Mutating a nanobody against a bacterial DUF1653 protein

The starting design is a 119-residue nanobody that sits across strands and loops of its target, a bacterial DUF1653 domain-containing protein. All structures and binding outcomes here are computed, not measured.

Target sequence: MTTPKPKNQELKTPGRYRHYKGSDYDVYEVATHSEDESSLVVYRPCYGEKALWVRPLSMFEEEVLVEGKSVPRFAYIGEIPNDEKMI

Starting nanobody: QWQLVESGGGLVQAGGSLRLSCTASGFTGEIVLSGWYRQTAGNEREWVAFINLRGRTLYADSVKGRFTISRDNAKNTVYLQMNSLKPEDTAVYYCATLVLEGVRVTQYWGQGTPVTVSS

Co-folded model of the target and the binder:
């Protein structure tokens, strides 16, 4: 079993992330679910309606197999552009 | 229930300073990101600064070195210290937050506080 990662230590926020299928997402923070104390990533897609979503931190940070190669499901690609800093 | 109350706006001479405050009340969730935006008549709101839960701060290029965002968690208050003000900083300033309550993320906006910088 891997040691649980410390909350927020590896995830750069605010930041832009690329899903392994190519779509981009803006991540604002990792927050605590008030009812079960789990960690939730607060984010929005850079496409479509750009609605705010949450996702368990573990599912956000997991790696996936793509053509036999383990890659991050979401990879940091940089800061959110100034003219796209939405709230 | 949730309220964001802004204060500290007003009229100031170019080169002067103002401190804006944004106090959250009715708090039942976790504030994950706070920010300041500004708007002039006929234009879209322009991002000014963010501060996130971990205290990381980000600034628009036009205000870097002049404005400082900060937070007092005991008072649920976010500040914008505005120094070396220019007429171009004239706008209505809005405080905004992202709040996580359970699994629901909601954005909240203040009413706006006008700032006028005279030349």
């Amino acid at each position: 079993m891997t040691t649980p990662k410390p909350k927020n230590q590896e995830l750069k926020t605010p930041g832009r992330y690329r899903h392994y299928k190519g779509s981009d997402y803006d991540v604002y923070e990792v927050a605590t679910h008030s009812e079960d104390e789990s960690s939730l990533v607060v984010y929005r897609p850079c496409y479509g309606e750009k609605a705010l979503w949450v996702r368990p931190l573990s599912m956000f940070e997991e790696e996936v197999l793509v053509e036999g190669k383990s890659v991050p499901r979401f990879a940091y690609i940089g800061e959110i552009p100034n003219d796209e800093k939405m709230i | 229930q949730w309220q964001l109350v802004e204060s500290g706006g007003g009229l100031v001479q170019a080169g002067g300073s103002l401190r804006l405050s944004c106090t959250a009340s009715g708090f039942t969730g976790e504030i994950v990101l706070s920010g300041w935006y500004r708007q002039t008549a006929g234009n879209e709101r322009e991002w000014v600064a963010f501060i996130n839960l971990r205290g990381r701060t980000l600034y628009a290029d036009s205000v870097k070195g002049r404005f400082t965002i900060s937070r007092d968690n005991a008072k649920n208050t976010v500040y914008l210290q505005m120094n070396s003000l220019k007429p171009e900083d004239t706008a209505v300033y809005y405080c905004a937050t992202l709040v996580l309550e359970g699994v629901r993320v909601t954005q909240y906006w203040g009413q706006g506080t006008p700032v006028t910088v005279s030349s």

Numbering is sequential along each chain, following no antibody scheme. The binder's CDR1 and CDR2 loops gather around target Glu29, CDR3 covers target Leu40, Val42 and Leu52, and the framework holds the target's tail at Lys85 and Ile87. Each mutant is made from and compared with the baseline, the best design so far.

Q: Is tyrosine in place of binder Val32 predicted to improve on the baseline?

A: No, it is a large step backward. Val32 rests against target Glu29 and Val42, and the mutant cannot be placed reliably. The ring may be too large to fit.

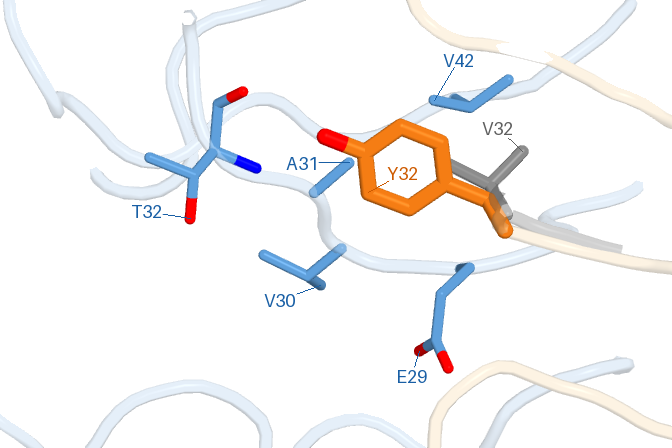
Tyrosine in place of Val32, overlaid on the earlier pose, with the old side chain gray, the new orange, and target residues including Glu29 and Val42 blue. In every panel, a dashed line is a polar contact in that particular model; the text follows the consensus of the predictions, so the two can differ.

Q: Do tryptophan in place of binder Leu100 and phenylalanine in place of Val105 raise predicted affinity?

A: No, they reduce it sharply. Leu100 touches target Ala31 and Leu40, while Val105 touches target Val42 and Leu52. No dependable pose emerges, suggesting crowding, though either ring could be responsible.

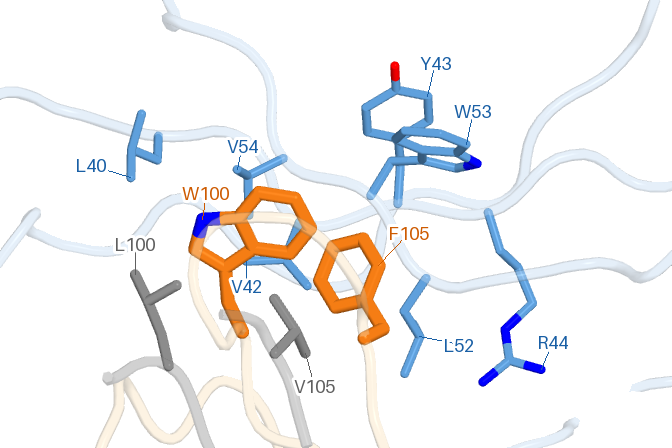
Tryptophan in place of Leu100 and phenylalanine in place of Val105, overlaid on the earlier pose near target Leu40, Val42 and Leu52.

Q: Should I expect arginine in place of binder Leu53 and glutamate in place of Val103 to change binding?

A: Yes, the prediction is far worse. Leu53 lies against target Glu29 and hydrogen-bonds to it through the backbone, while Val103 meets target His33. Charges may suit these sites poorly, but the mutant's placement is too uncertain to tell.

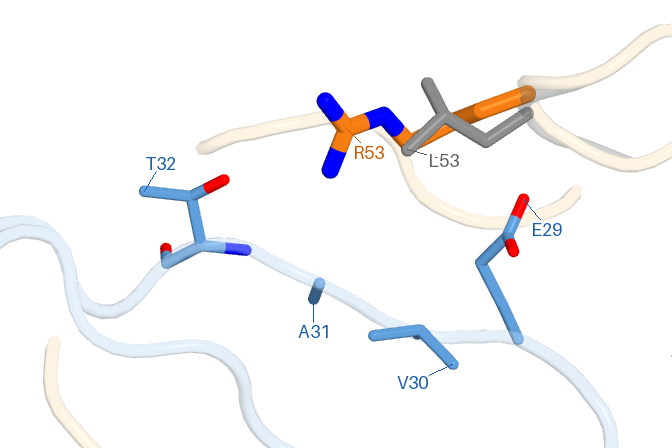
Arginine in place of Leu53, near target Glu29 and Ala31.

Q: Would tyrosine in place of binder Leu53 help or hurt the modelled interaction?

A: Hurt. The leucine's contact with target Glu29 gives way to an uncertain pose, perhaps because there is little room for a ring.

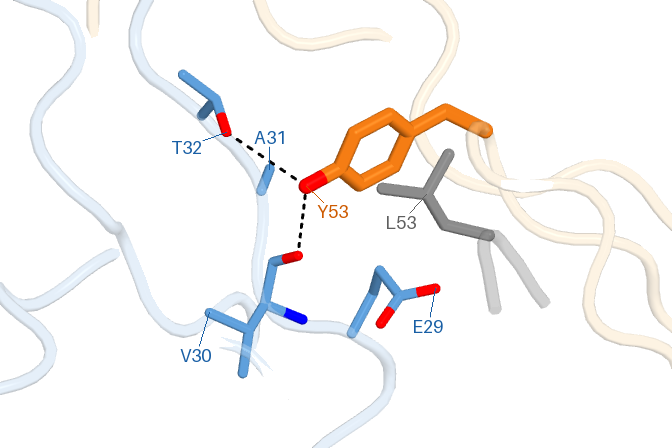
Tyrosine in place of Leu53, near target Glu29 and Ala31.

Q: Does tyrosine in place of binder Phe50 undermine the baseline's predicted binding?

A: Yes, it does. Phe50 presses against target Lys85 and Ile87, where an added hydroxyl could be costly to bury. There is no trustworthy pose to confirm this.

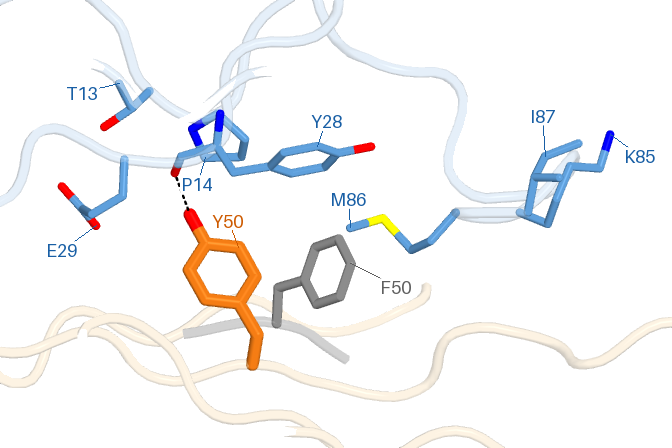
Tyrosine in place of Phe50, near target Pro14, Lys85 and Ile87.

Q: Is tyrosine in place of binder Val103 deleterious to predicted binding?

A: No, it is advantageous, and becomes the baseline. Valine reaches only target His33, whereas tyrosine also covers target Leu40 and Val54. This broader hydrophobic contact apparently outweighs the hydrogen bonds lost to target Thr13 and Thr32.

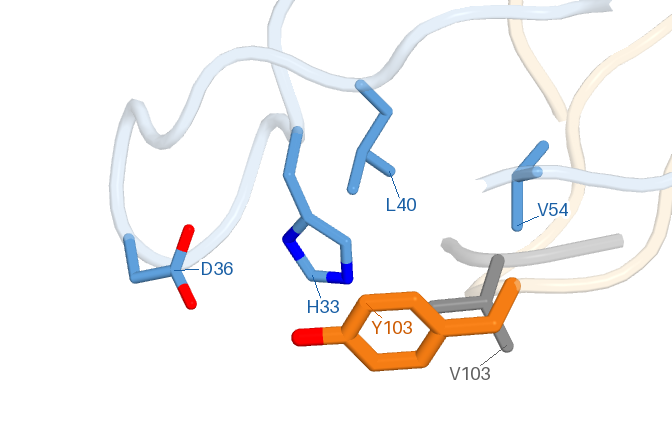
Tyrosine in place of Val103, near target His33, Leu40 and Val54.

Q: Are tyrosine in place of binder Phe50 and methionine in place of Tyr103 a predicted improvement?

A: No, a step backward. Tyr50 trades target Lys85 and Ile87 for Pro14, Met103 loses target His33, and binder Tyr37 loses its hydrogen bond to target Lys85. Tyr50 also fares worse alone, so methionine's share is unclear.

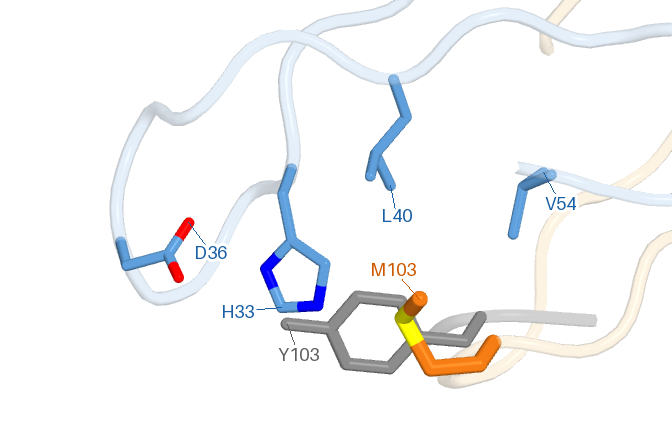
Methionine in place of Tyr103, near target His33, Leu40 and Val54.

Q: Do glutamate in place of binder Leu58 and isoleucine in place of Leu98 bring a computed gain in affinity?

A: Yes, and both join the baseline. Glu58 keeps the contact with target Pro14 and adds a salt bridge to target Lys85. Ile98, like leucine, nestles among target Tyr28, Leu52 and Ile87. The charge pair is a plausible cause, but neither mutation is tested alone.

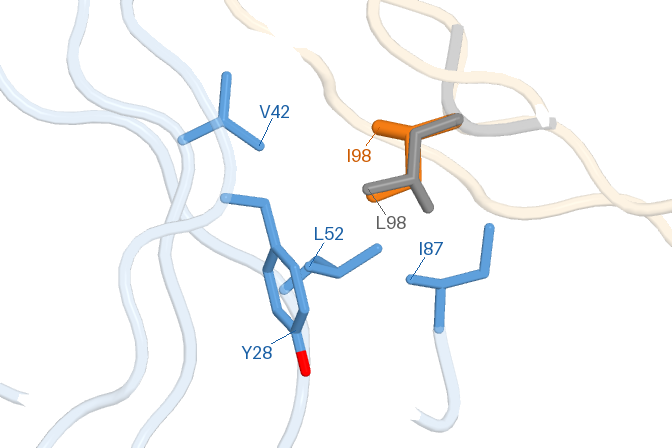
Isoleucine in place of Leu98, near target Tyr28, Leu52 and Ile87.

Q: Should I expect alanine in place of binder Leu53 to leave binding intact, or change it?

A: Expect it roughly intact, so the baseline stays. Leucine now leans on target Glu29 and Ala31, while alanine only grazes Glu29, suggesting that this packing contributes little.

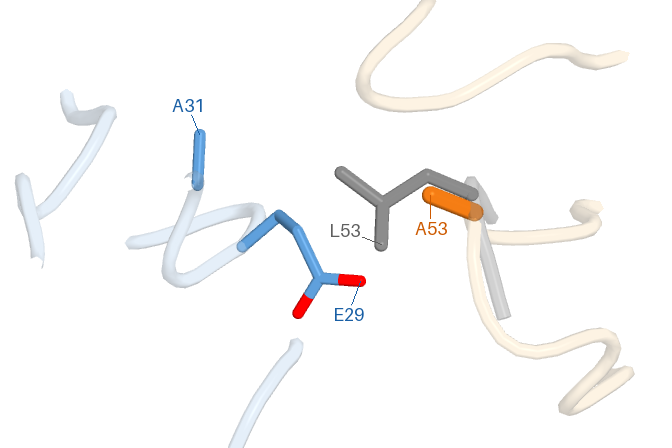
Alanine in place of Leu53, near target Glu29 and Ala31.

Q: Would proline in place of binder Gln107 help or hurt the predicted interaction?

A: Help, and it is carried forward. Proline gives up hydrogen bonds to target Arg44 and Ile87 but stays against target Leu52 and Ile87. Binder Val32 and Trp109 gain contact with target Val42 and Ile87, respectively. A rigid, nonpolar ring may steady CDR3 on this greasy surface.

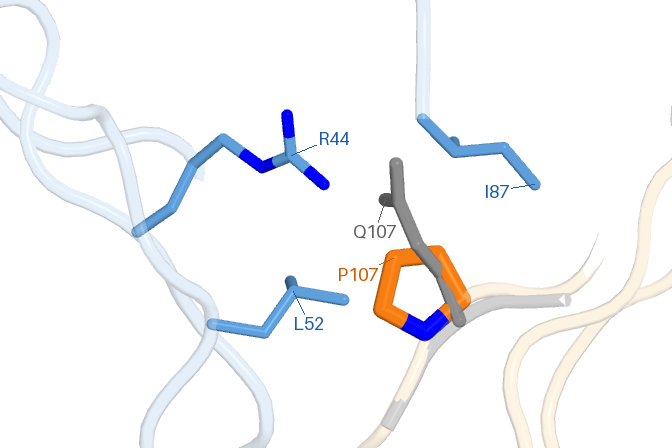
Proline in place of Gln107, near target Arg44, Leu52 and Ile87.

Q: Does asparagine in place of binder Ile98 undermine the baseline's modelled binding?

A: Yes, severely. Asparagine keeps target Leu52 but loses Tyr28 and Ile87, and binder Tyr37 no longer hydrogen-bonds to target Lys85. A polar amide is probably a poor match for this hydrophobic pocket.

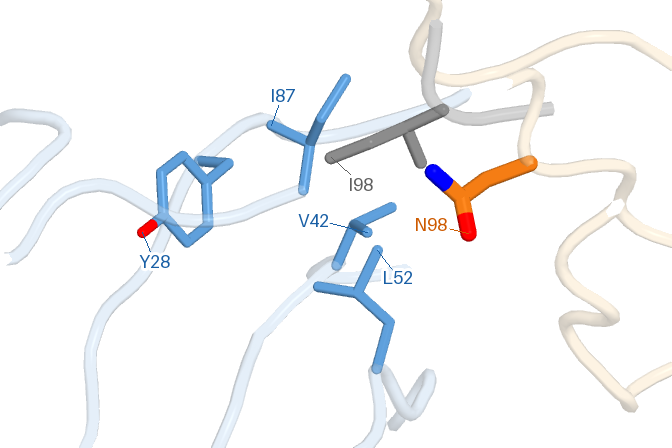
Asparagine in place of Ile98, near target Tyr28, Leu52 and Ile87.

Q: Is tryptophan in place of binder Ile98 deleterious to computed binding?

A: Yes, strongly. The ring touches target Leu52 and Met86 but misses Tyr28 and Ile87, and new hydrogen bonds from CDR2 do not compensate. Shape seems to matter as well as hydrophobicity.

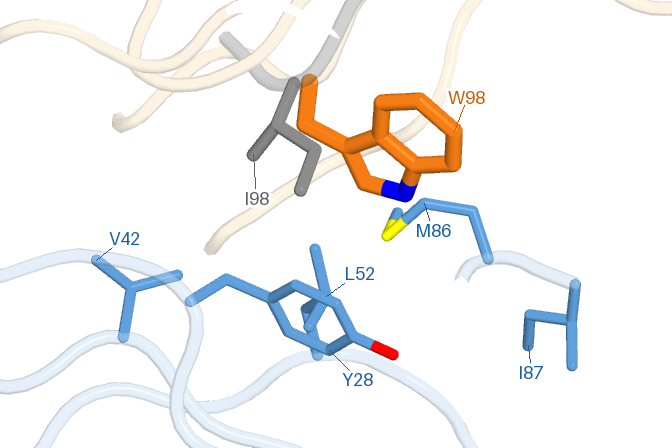
Tryptophan in place of Ile98, near target Tyr28, Leu52, Met86 and Ile87.

Q: Are glycine in place of binder Asn52, lysine in place of Arg54 and arginine in place of Ile98 predicted to improve on the baseline?

A: No, they set it back. Gly52 and Lys54 merely brush target Glu29, forfeiting a hydrogen bond and a salt bridge. Arg98 hydrogen-bonds to the backbone of target Ile87 but loses target Tyr28. Any of these losses could contribute.

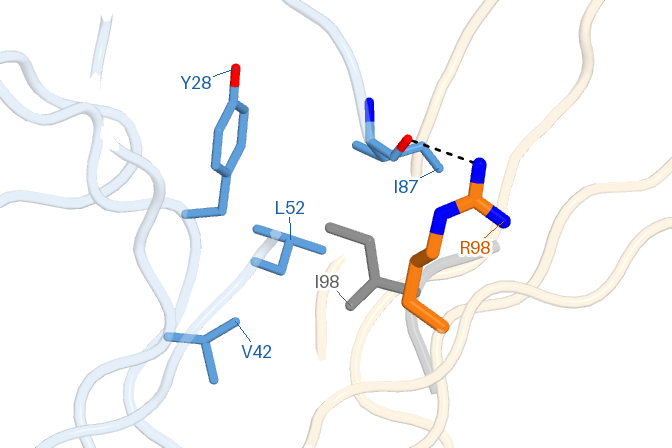
Arginine in place of Ile98, near target Tyr28, Leu52 and Ile87.

Q: Do arginine in place of binder Glu30, leucine in place of Ile98 and tyrosine in place of Val105 raise predicted affinity?

A: No, it falls steeply. In the baseline, Glu30 skims target Thr32, Ile98 fills its pocket, and Val105 lies on target Leu52, Trp53 and Val54. The mutant has no reliable pose. Since earlier baselines accommodate Leu98, and Phe105 also appears in a much poorer mutant, bulk at 105 is a suspect, though unproven.

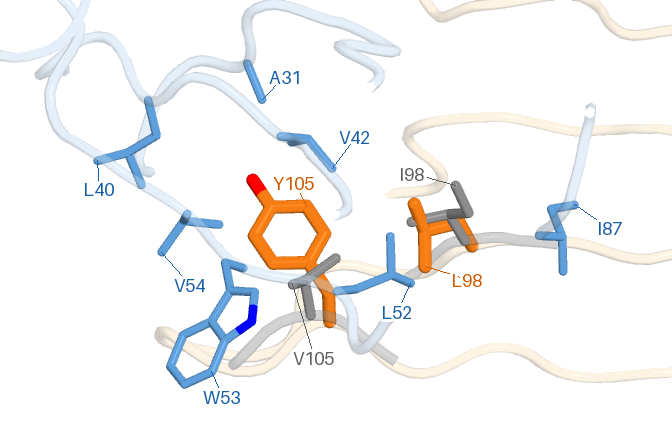
Tyrosine in place of Val105 and leucine in place of Ile98, near target Leu52, Val54 and Ile87.

Q: Should I expect valine in place of binder Ile98 to leave binding intact, or change it?

A: Expect a change for the worse. Valine retains target Leu52 and Ile87 but loses Tyr28, probably because it is a carbon shorter.

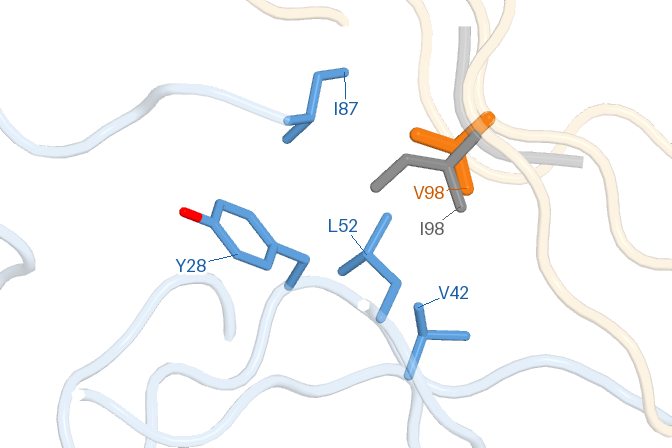
Valine in place of Ile98, near target Tyr28, Leu52 and Ile87.

Q: Would alanine in place of binder Leu53, aspartate in place of Glu101 and asparagine in place of Thr106 help or hurt the modelled interaction?

A: Help, and all three enter the baseline. Ala53 sheds most of leucine's contact, position 101 has no lasting partner before or after, and Asn106 just reaches target Leu52. Binder Arg56 regains a hydrogen bond to the backbone of target Thr13, but the mutated residues' own contacts do not explain the gain.

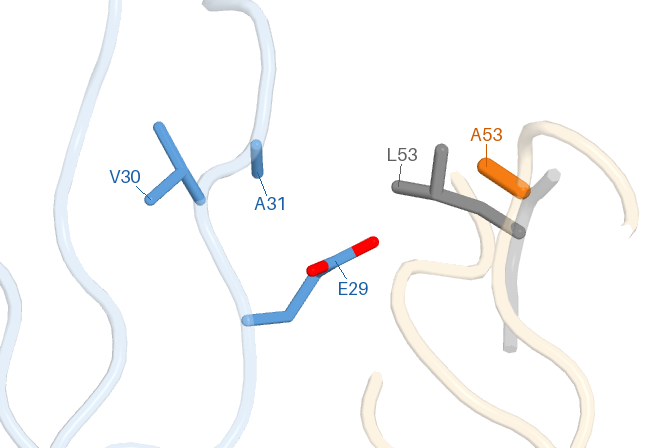
Alanine in place of Leu53, near target Glu29, Val30 and Ala31.

Q: Does arginine in place of binder Glu30 undermine the baseline's predicted binding?

A: No, it keeps pace, and the baseline is unchanged. Arginine settles against target Ser34, which glutamate hardly reaches, while binder Arg54 loses its hydrogen bond to the backbone of target Val30. These effects may cancel.

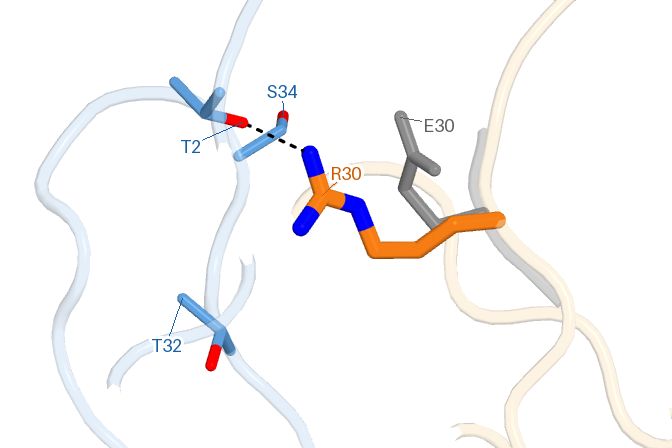
Arginine in place of Glu30, near target Thr32 and Ser34.

The best design carries Ala53, Glu58, Ile98, Asp101, Tyr103, Asn106 and Pro107. It is predicted to bind far better than the start, with a confidently modelled interface.

Final nanobody: QWQLVESGGGLVQAGGSLRLSCTASGFTGEIVLSGWYRQTAGNEREWVAFINARGRTEYADSVKGRFTISRDNAKNTVYLQMNSLKPEDTAVYYCATIVLDGYRVNPYWGQGTPVTVSS

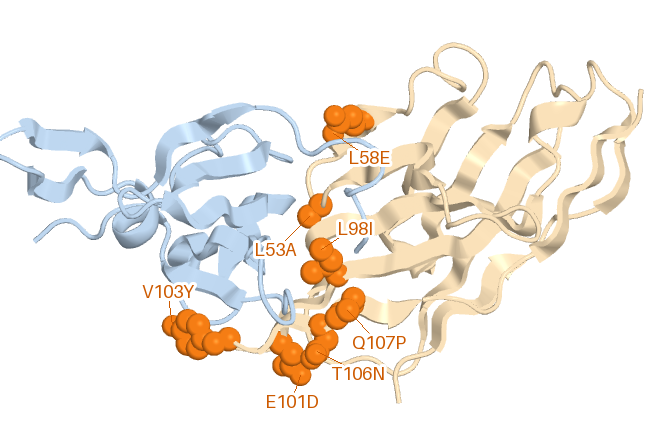
The final complex, with the target pale blue, the binder pale orange and side chains that differ from the start as orange spheres.

The predictions favor closely fitted hydrophobic contacts from CDR3. Binder position 98 wants isoleucine or leucine spanning target Tyr28, Leu52 and Ile87. Position 103 favors tyrosine across target His33, Leu40 and Val54, and 107 favors proline. Binder Tyr37, Phe50 and Trp109 hold the target's tail, while the best design pairs binder Glu58 with target Lys85 and binder Asn52 with target Glu29. Binder position 53 can be small, and 30 tolerates either charge.

The predictions argue against smaller, polar or bulky residues at binder position 98, and against tyrosine at 32, 50 or 53. Aromatic rings at 100 and 105 also look risky, although that evidence comes only from combined mutations.